# Substitutions in a minibinder against a YceD family protein

The target is a YceD family protein from Chromatium okenii.

Target sequence: MSTGLPESLDPWRAARSGLLLTGEVALSAFARLSDVIVSSAACARVVQYQLQFARDSQGRFLLTGRIQTQLPLQCQRCFGVVDVAIDVPVQLALVKTEAAAEALPTALEPLLVNDDVVEPLLVIEDELLLALPIVARHQDGDCQPPIAAAIHHSPLAEKIPEPAQLAPNPFAILRTLKSKPTPDDTE

Starting binder: NKTMMDYIIEDFEKMIESGMFIPALFGILAVYRAVDSEKYKRRLYILRRKSLKAWSIYLDKKYNQ

Co-folded model of the target and the binder:
Amino acid sequence: MSTGLPESLDPWRAARSGLLLTGEVALSAFARLSDVIVSSAACARVVQYQLQFARDSQGRFLLTGRIQTQLPLQCQRCFGVVDVAIDVPVQLALVKTEAAAEALPTALEPLLVNDDVVEPLLVIEDELLLALPIVARHQDGDCQPPIAAAIHHSPLAEKIPEPAQLAPNPFAILRTLKSKPTPDDTE
Amino acid sequence: NKTMMDYIIEDFEKMIESGMFIPALFGILAVYRAVDSEKYKRRLYILRRKSLKAWSIYLDKKYNQ
């Protein structure tokens, strides 16, 4: 169990009782997030969370709240570290089936619950992963492209160094997988 | 008759099923930001949660092998 969070809980009971989870958790506690941030810059950083389990007036089971942190990401201009502020609401409806998920209003994202168990640390990590920007960069004028990368790579003959060489770019994988299908893409 | 979005969603489903859940996740996030249809937004919500679940299961197996 991470400090201050239960490792797992029954979300239905939590919602009926109105459980509120608040606190901080070390950024280093997130295994999947560590693959996409600049981990050497993540020391001593925390994620602040507020997670409210509740039922709404229609009897739906909800997990709402707020997650705040600053994520050290690789700048796509200078390839150094940029701190990206994350401050996102949580608005999830707890459902058991895809059919129930499809019936929800758009304001509520489904969280499919298997085996009547929720792990709050994983929920927080999920929300952080979903909040990642497509492109992380310092503000204009706060950095410049690295001179060494320009000097070491001929613009005529070589590819630009992959951002993943310095830290994972969560969207760089899309380039290698041809994530844009052609109009005649039948698989 | 299937639309382009239907084919894109099927490709994401196939990617997740074949174990390519990380690329699927980030592809879904990129497509979701461009989609206005409530029908397709709902399906993308479901798929991005499936991708995230597959990722967590993968790490659990890796560390418990």

The structures and binding effects described here are computed predictions, not measurements.

Mutant 1. Glutamate goes in place of Asp11, a residue of the binder's first helix with no steady target contact. Predicted affinity decreases. The longer side chain finds no partner either, so the contacts do not explain the loss. The starting design remains the parent.

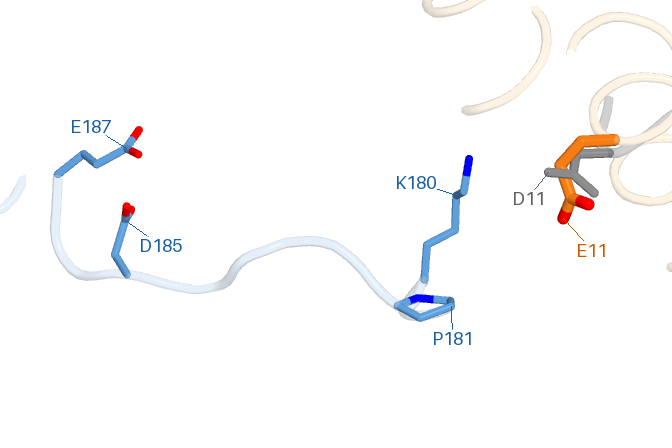
Glutamate (orange) in place of Asp11 (gray), with target Lys180, Pro181, Asp185 and Glu187 (blue). The close-ups each come from a single predicted structure, whose polar contacts are dashed; a bond that most other predictions lack is treated as absent in the text.

Mutant 2. Tyrosine goes in place of Leu29, which packs from the binder's second helix against target Leu130 and Phe171. Predicted affinity is essentially unchanged, and the parent stays. Tyrosine makes no steady contact, but the binder shifts and its Phe26 reaches target Pro133 and Ile134, perhaps offsetting the losses.

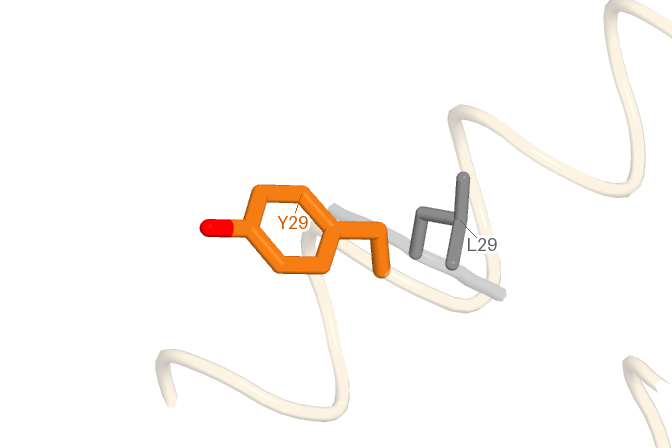
Tyrosine in place of Leu29, with no target residue close enough to show.

Mutant 3. The substitution is arginine in place of Tyr32, a second-helix binder residue without a steady partner. Predicted affinity increases, and this mutant becomes the parent. Arginine has no steady partner either, but the binder repositions: its Ile22 and Leu25 now pack against target Val36 and Leu129, while its Tyr45 and Leu59 leave target Pro110 and Ala31. The benefit may come indirectly, from the new hydrophobic packing.

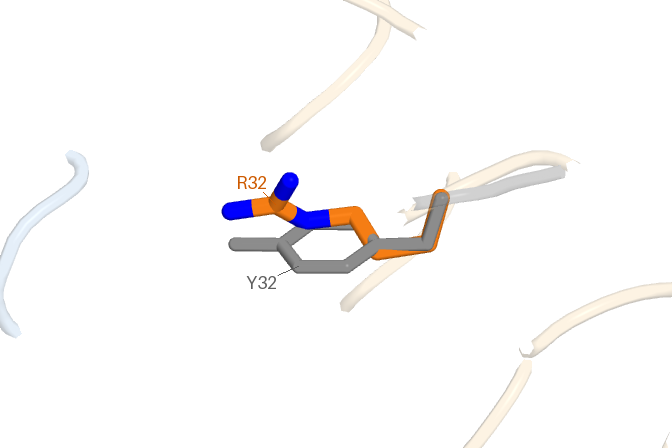
Arginine in place of binder Tyr32, with no target residue in range.

Mutant 4. Histidine goes in place of Leu52, in the binder's third helix. The leucine packs against target Asp126, Leu129 and Leu130, and its backbone hydrogen-bonds to target Arg32. The substitution is predicted to destabilize the complex severely and is dropped. No reliable binding arrangement emerges, possibly because a polar ring fits poorly against the two target leucines.

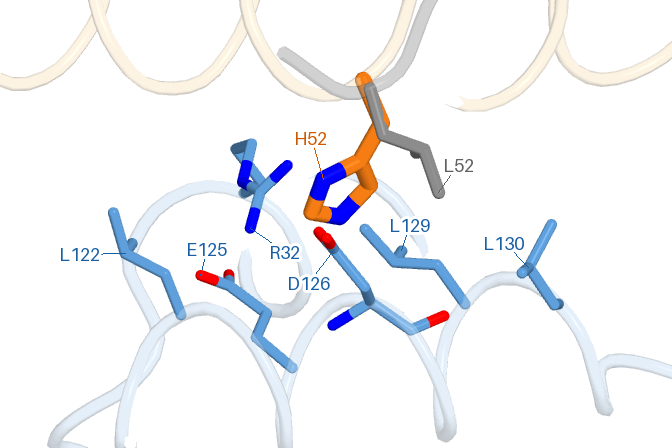
Histidine in place of Leu52, near target Arg32, Asp126, Leu129 and Leu130.

Mutant 5. This mutant has aspartate in place of Arg42, a third-helix binder residue resting against target Glu102. Predicted affinity decreases sharply, so the parent stands. Aspartate only grazes target Glu102 and Thr106, and the binder shifts, losing its Ile22 and Leu25 packing. A short, negative side chain probably suits this acidic neighborhood poorly.

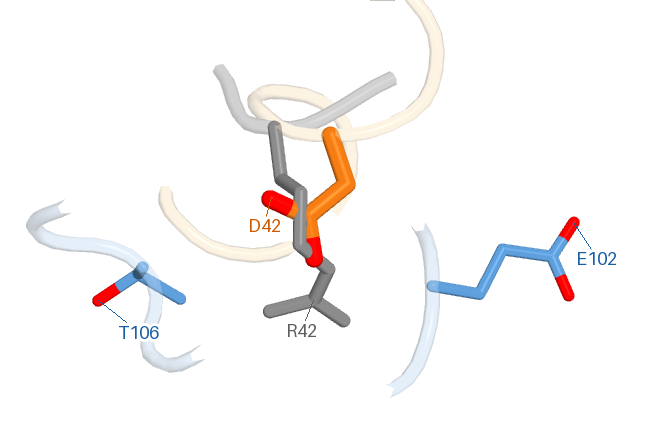
Aspartate in place of Arg42, with target Glu102 and Thr106.

Mutant 6. Glutamate goes in place of Arg33, which reaches from the binder's second helix to hydrogen-bond with the backbone of target Leu130 and Leu132 and pack against Ile134. The change is predicted to destabilize the complex and is not kept. Glutamate holds no steady contact, likely because it cannot donate hydrogen bonds to backbone carbonyls. In the shifted complex, binder Arg32 takes over the bond to Leu132, but binder Ile22 and Leu25 lose their packing.

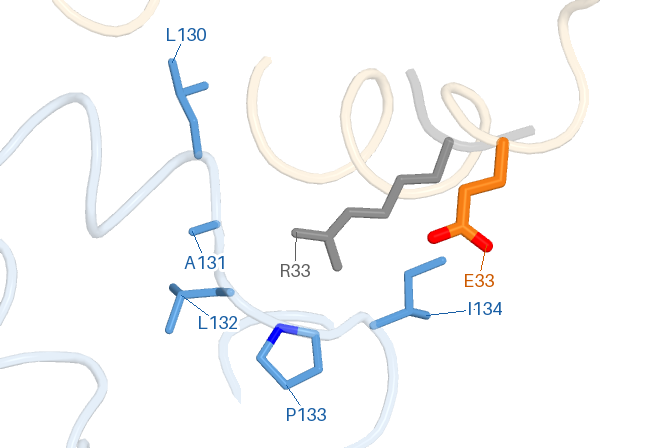
Glutamate in place of Arg33, beside target Leu130 through Ile134.

Mutant 7. Here glycine stands in place of Arg49, a third-helix binder residue that packs against target Leu92 and forms salt bridges with Glu109 and Glu127. Predicted affinity decreases steeply, leaving the parent in place. The binder no longer docks convincingly. Glycine has no side chain for packing or charge pairing, and it may also loosen the helix.

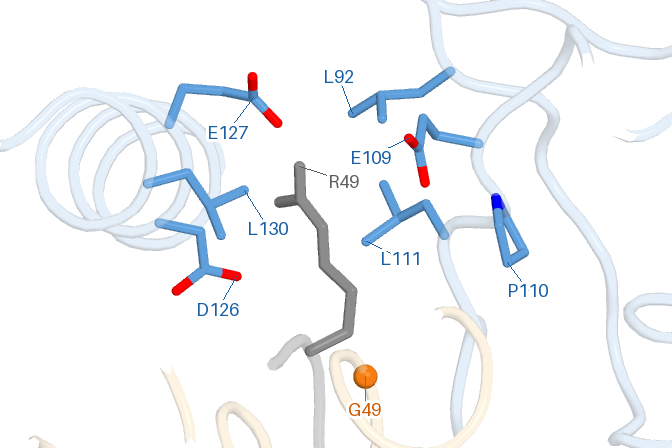
Glycine in place of Arg49, with target Leu92, Glu109, Asp126 and Glu127.

Mutant 8. Glutamate goes in place of Asp36, which lies in the loop between the binder's second and third helices and has no steady target contact. A large decrease in predicted affinity rules it out. Glutamate also lacks a partner, yet binder Ile22 and Leu25 lose their packing. Charge is conserved, so the extra length may disturb the loop.

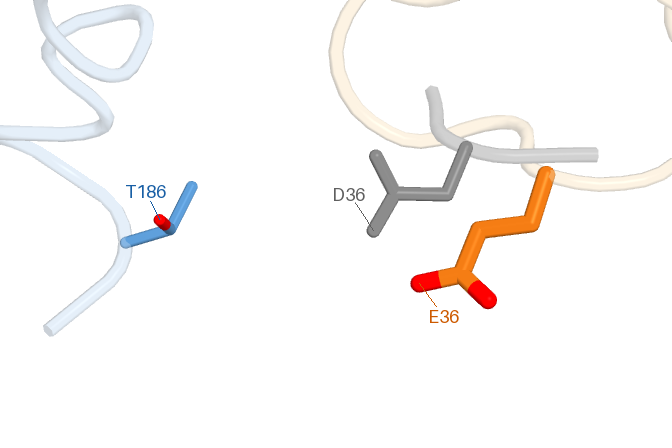
Glutamate in place of Asp36, with target Thr186.

Mutant 9. Glutamine goes in place of the same unpaired binder residue, Asp36. This is predicted to destabilize the complex greatly, and aspartate stays. Glutamine makes no steady contact, and the binder shifts, losing packing at Ile22, Leu25 and Arg49. Both replacements are longer than aspartate, suggesting that its short side chain helps shape the turn, though the contacts cannot establish this.

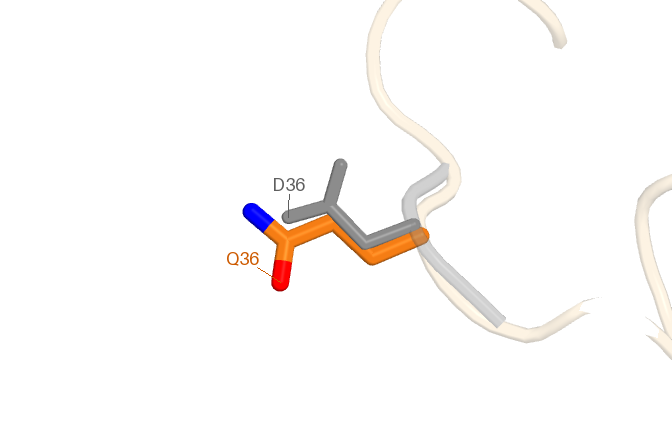
Glutamine in place of Asp36, with no target residue nearby.

Mutant 10. The substitution is glycine in place of Ser37, a binder loop residue that just brushes target Glu187. Predicted affinity decreases, and the parent is retained. That faint contact disappears, and the binder moves much as in mutant 9. A more flexible loop may hold the helices less firmly in position.

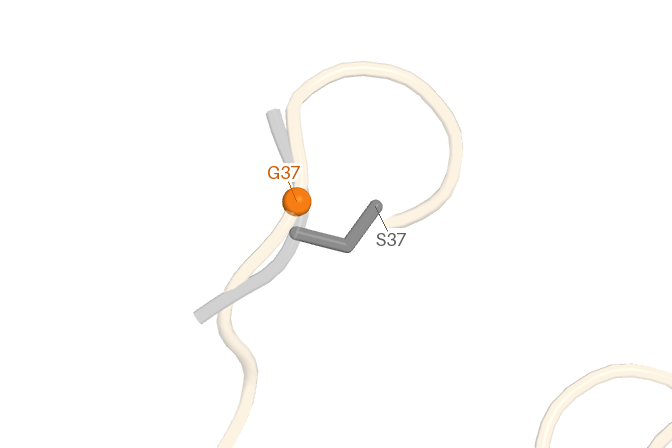
Glycine in place of Ser37, with no target residue close enough to draw.

Mutant 11. Glutamate goes in place of Ala34, which sits late in the binder's second helix without a steady target contact. The complex is predicted to be destabilized, so alanine stays. Glutamate gains no partner, and the contacts offer no explanation.

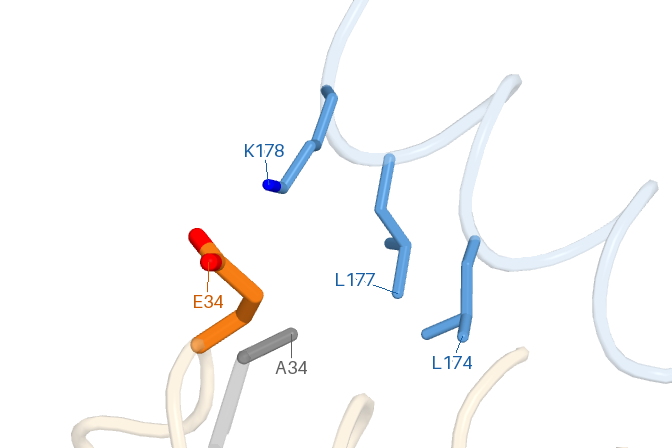
Glutamate in place of Ala34, with target Leu174, Leu177 and Lys178.

Mutant 12. Leucine goes in place of Arg48, a third-helix binder residue that forms a salt bridge with target Glu109 and packs against Leu130. The substitution is predicted to stabilize the complex and is carried forward in the new parent. Leucine keeps the Leu130 packing, while Glu109 exchanges binder Arg48 and Arg49 for binder Arg32. Binder Ala30 also reaches target Ile134, and binder Arg42 bonds to the backbone of target Ala101. A compact hydrophobic side chain probably suits Leu130 better, with other arginines available to pair the charge.

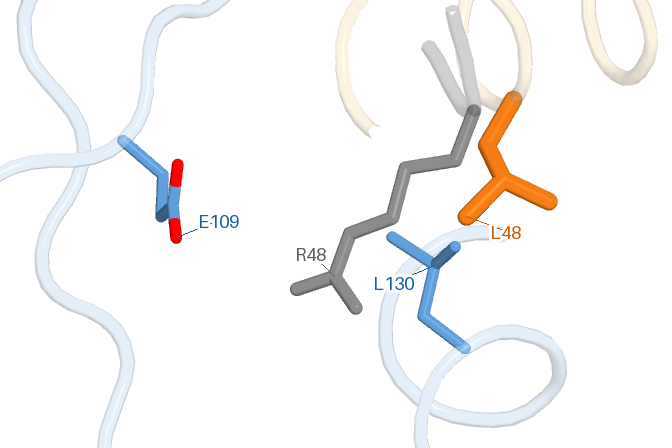
Leucine in place of Arg48, with target Glu109 and Leu130.

Mutant 13. Tyrosine goes in place of the binder's Leu48, which packs against target Leu130. Predicted affinity decreases, and leucine is retained. Tyrosine packs against target Leu129 and Leu130 and hydrogen-bonds to the backbone of Asp126 and Leu130. However, binder Arg49, Leu52 and Trp55 each lose a packing contact, suggesting that the ring crowds its neighbors.

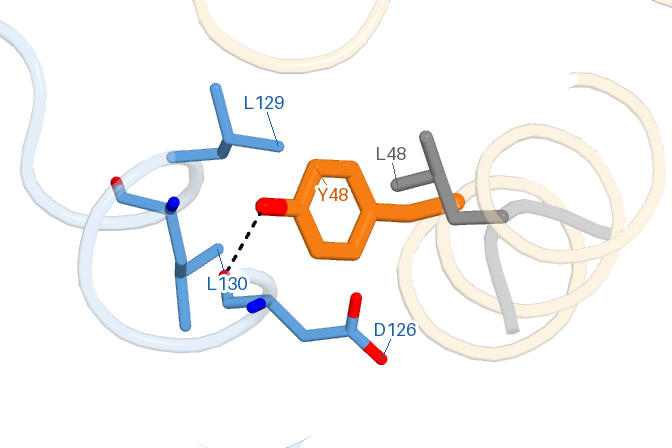
Tyrosine in place of Leu48, with target Asp126, Leu129 and Leu130.

Mutant 14. This mutant carries asparagine in place of Leu25, which packs from the binder's second helix against target Leu129. Predicted affinity decreases markedly, and the parent stands. Asparagine merely skims target Ile134, and in the shifted complex binder Ile22 and Ile46 leave target Asp35 and Ala101. A small polar amide is probably a poor substitute for leucine-to-leucine packing.

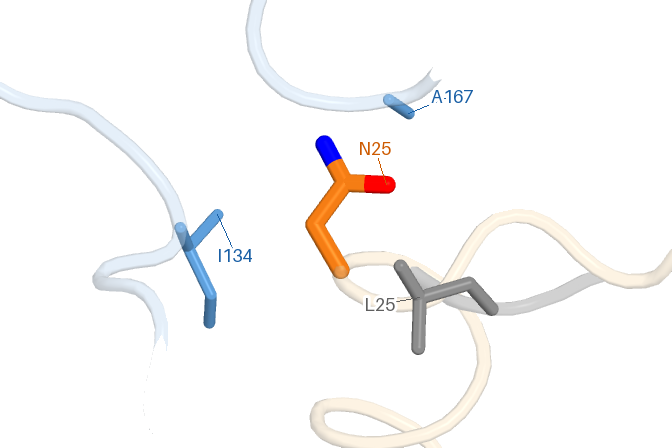
Asparagine in place of Leu25, with target Ile134 and Ala167.

Mutant 15. Lysine goes in place of binder Leu48, whose partner is target Leu130. The change is predicted to destabilize the complex strongly and is discarded. Lysine keeps that packing and forms a salt bridge with target Glu109, as does binder Arg49. But the binder shifts, and its Ile22 and Leu25 lose their packing. Both lysine and arginine trail leucine here, so a salt bridge from this position seems less valuable than a good hydrophobic fit.

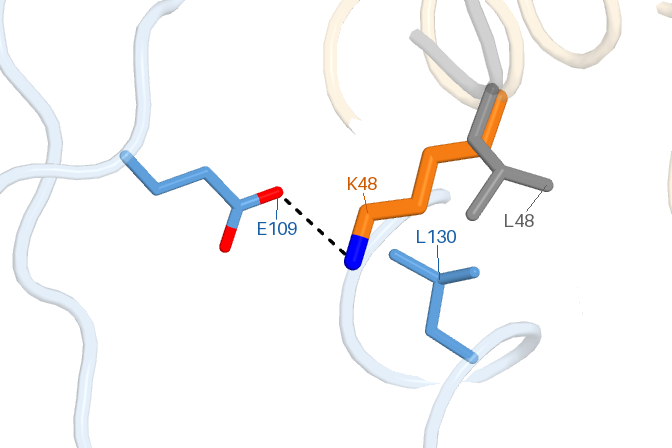
Lysine in place of Leu48, with target Glu109 and Leu130.

Mutant 16. Lysine goes in place of binder Leu52, which packs against target Asp126, Leu129 and Leu130 and bonds through its backbone to target Arg32. Predicted affinity decreases greatly, and the parent is unchanged. Lysine forms a salt bridge with Asp126 but gives up the packing and the backbone bond, and new contacts elsewhere evidently do not compensate. Together with histidine, this suggests that the site needs a nonpolar side chain.

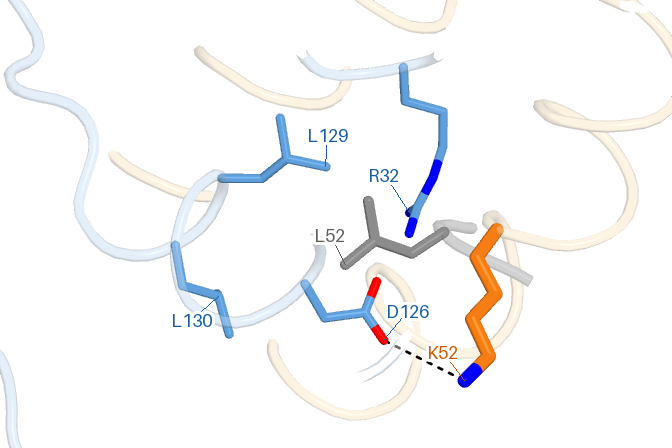
Lysine in place of Leu52, with target Arg32, Asp126, Leu129 and Leu130.

The best design is mutant 12, with arginine in place of Tyr32 and leucine in place of Arg48. Its interface is modelled with confidence, and its predicted affinity is far higher than that of the starting design.

Final binder: NKTMMDYIIEDFEKMIESGMFIPALFGILAVRRAVDSEKYKRRLYILLRKSLKAWSIYLDKKYNQ

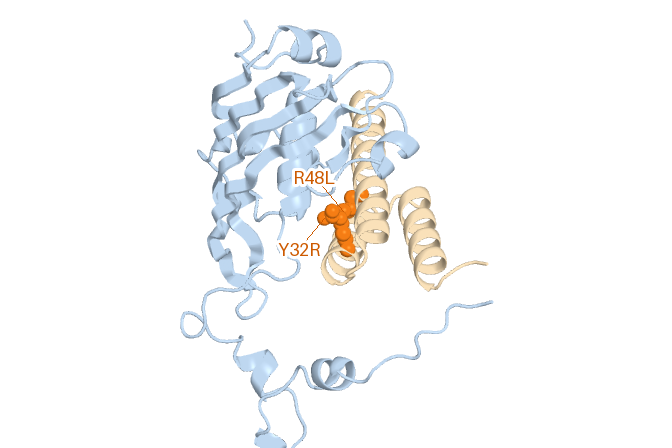
The final complex, with the target pale blue, the binder pale orange and the substituted side chains as orange spheres.

The predictions favor a hydrophobic center built around target Leu129 and Leu130, with leucines at binder positions 25, 48 and 52. Binder Ile22, Phe26, Leu29, Tyr45 and Trp55 extend this packing, although position 29 tolerates tyrosine. Around the center, the models favor arginines: binder Arg49 pairs with target Asp126 and Glu127, binder Arg32 and Arg42 pair with Glu109, and binder Arg33 and Arg42 bond to the target backbone.

They disfavor polar or charged residues at the three leucine positions, even where a salt bridge forms, and a bulky ring at binder position 48. Acidic residues at binder positions 33 and 42 and glycine at 49 also fare poorly. Binder Asp11, Ala34, Asp36 and Ser37 are best kept, since every substitution tried there lowers predicted affinity despite little or no direct contact with the target.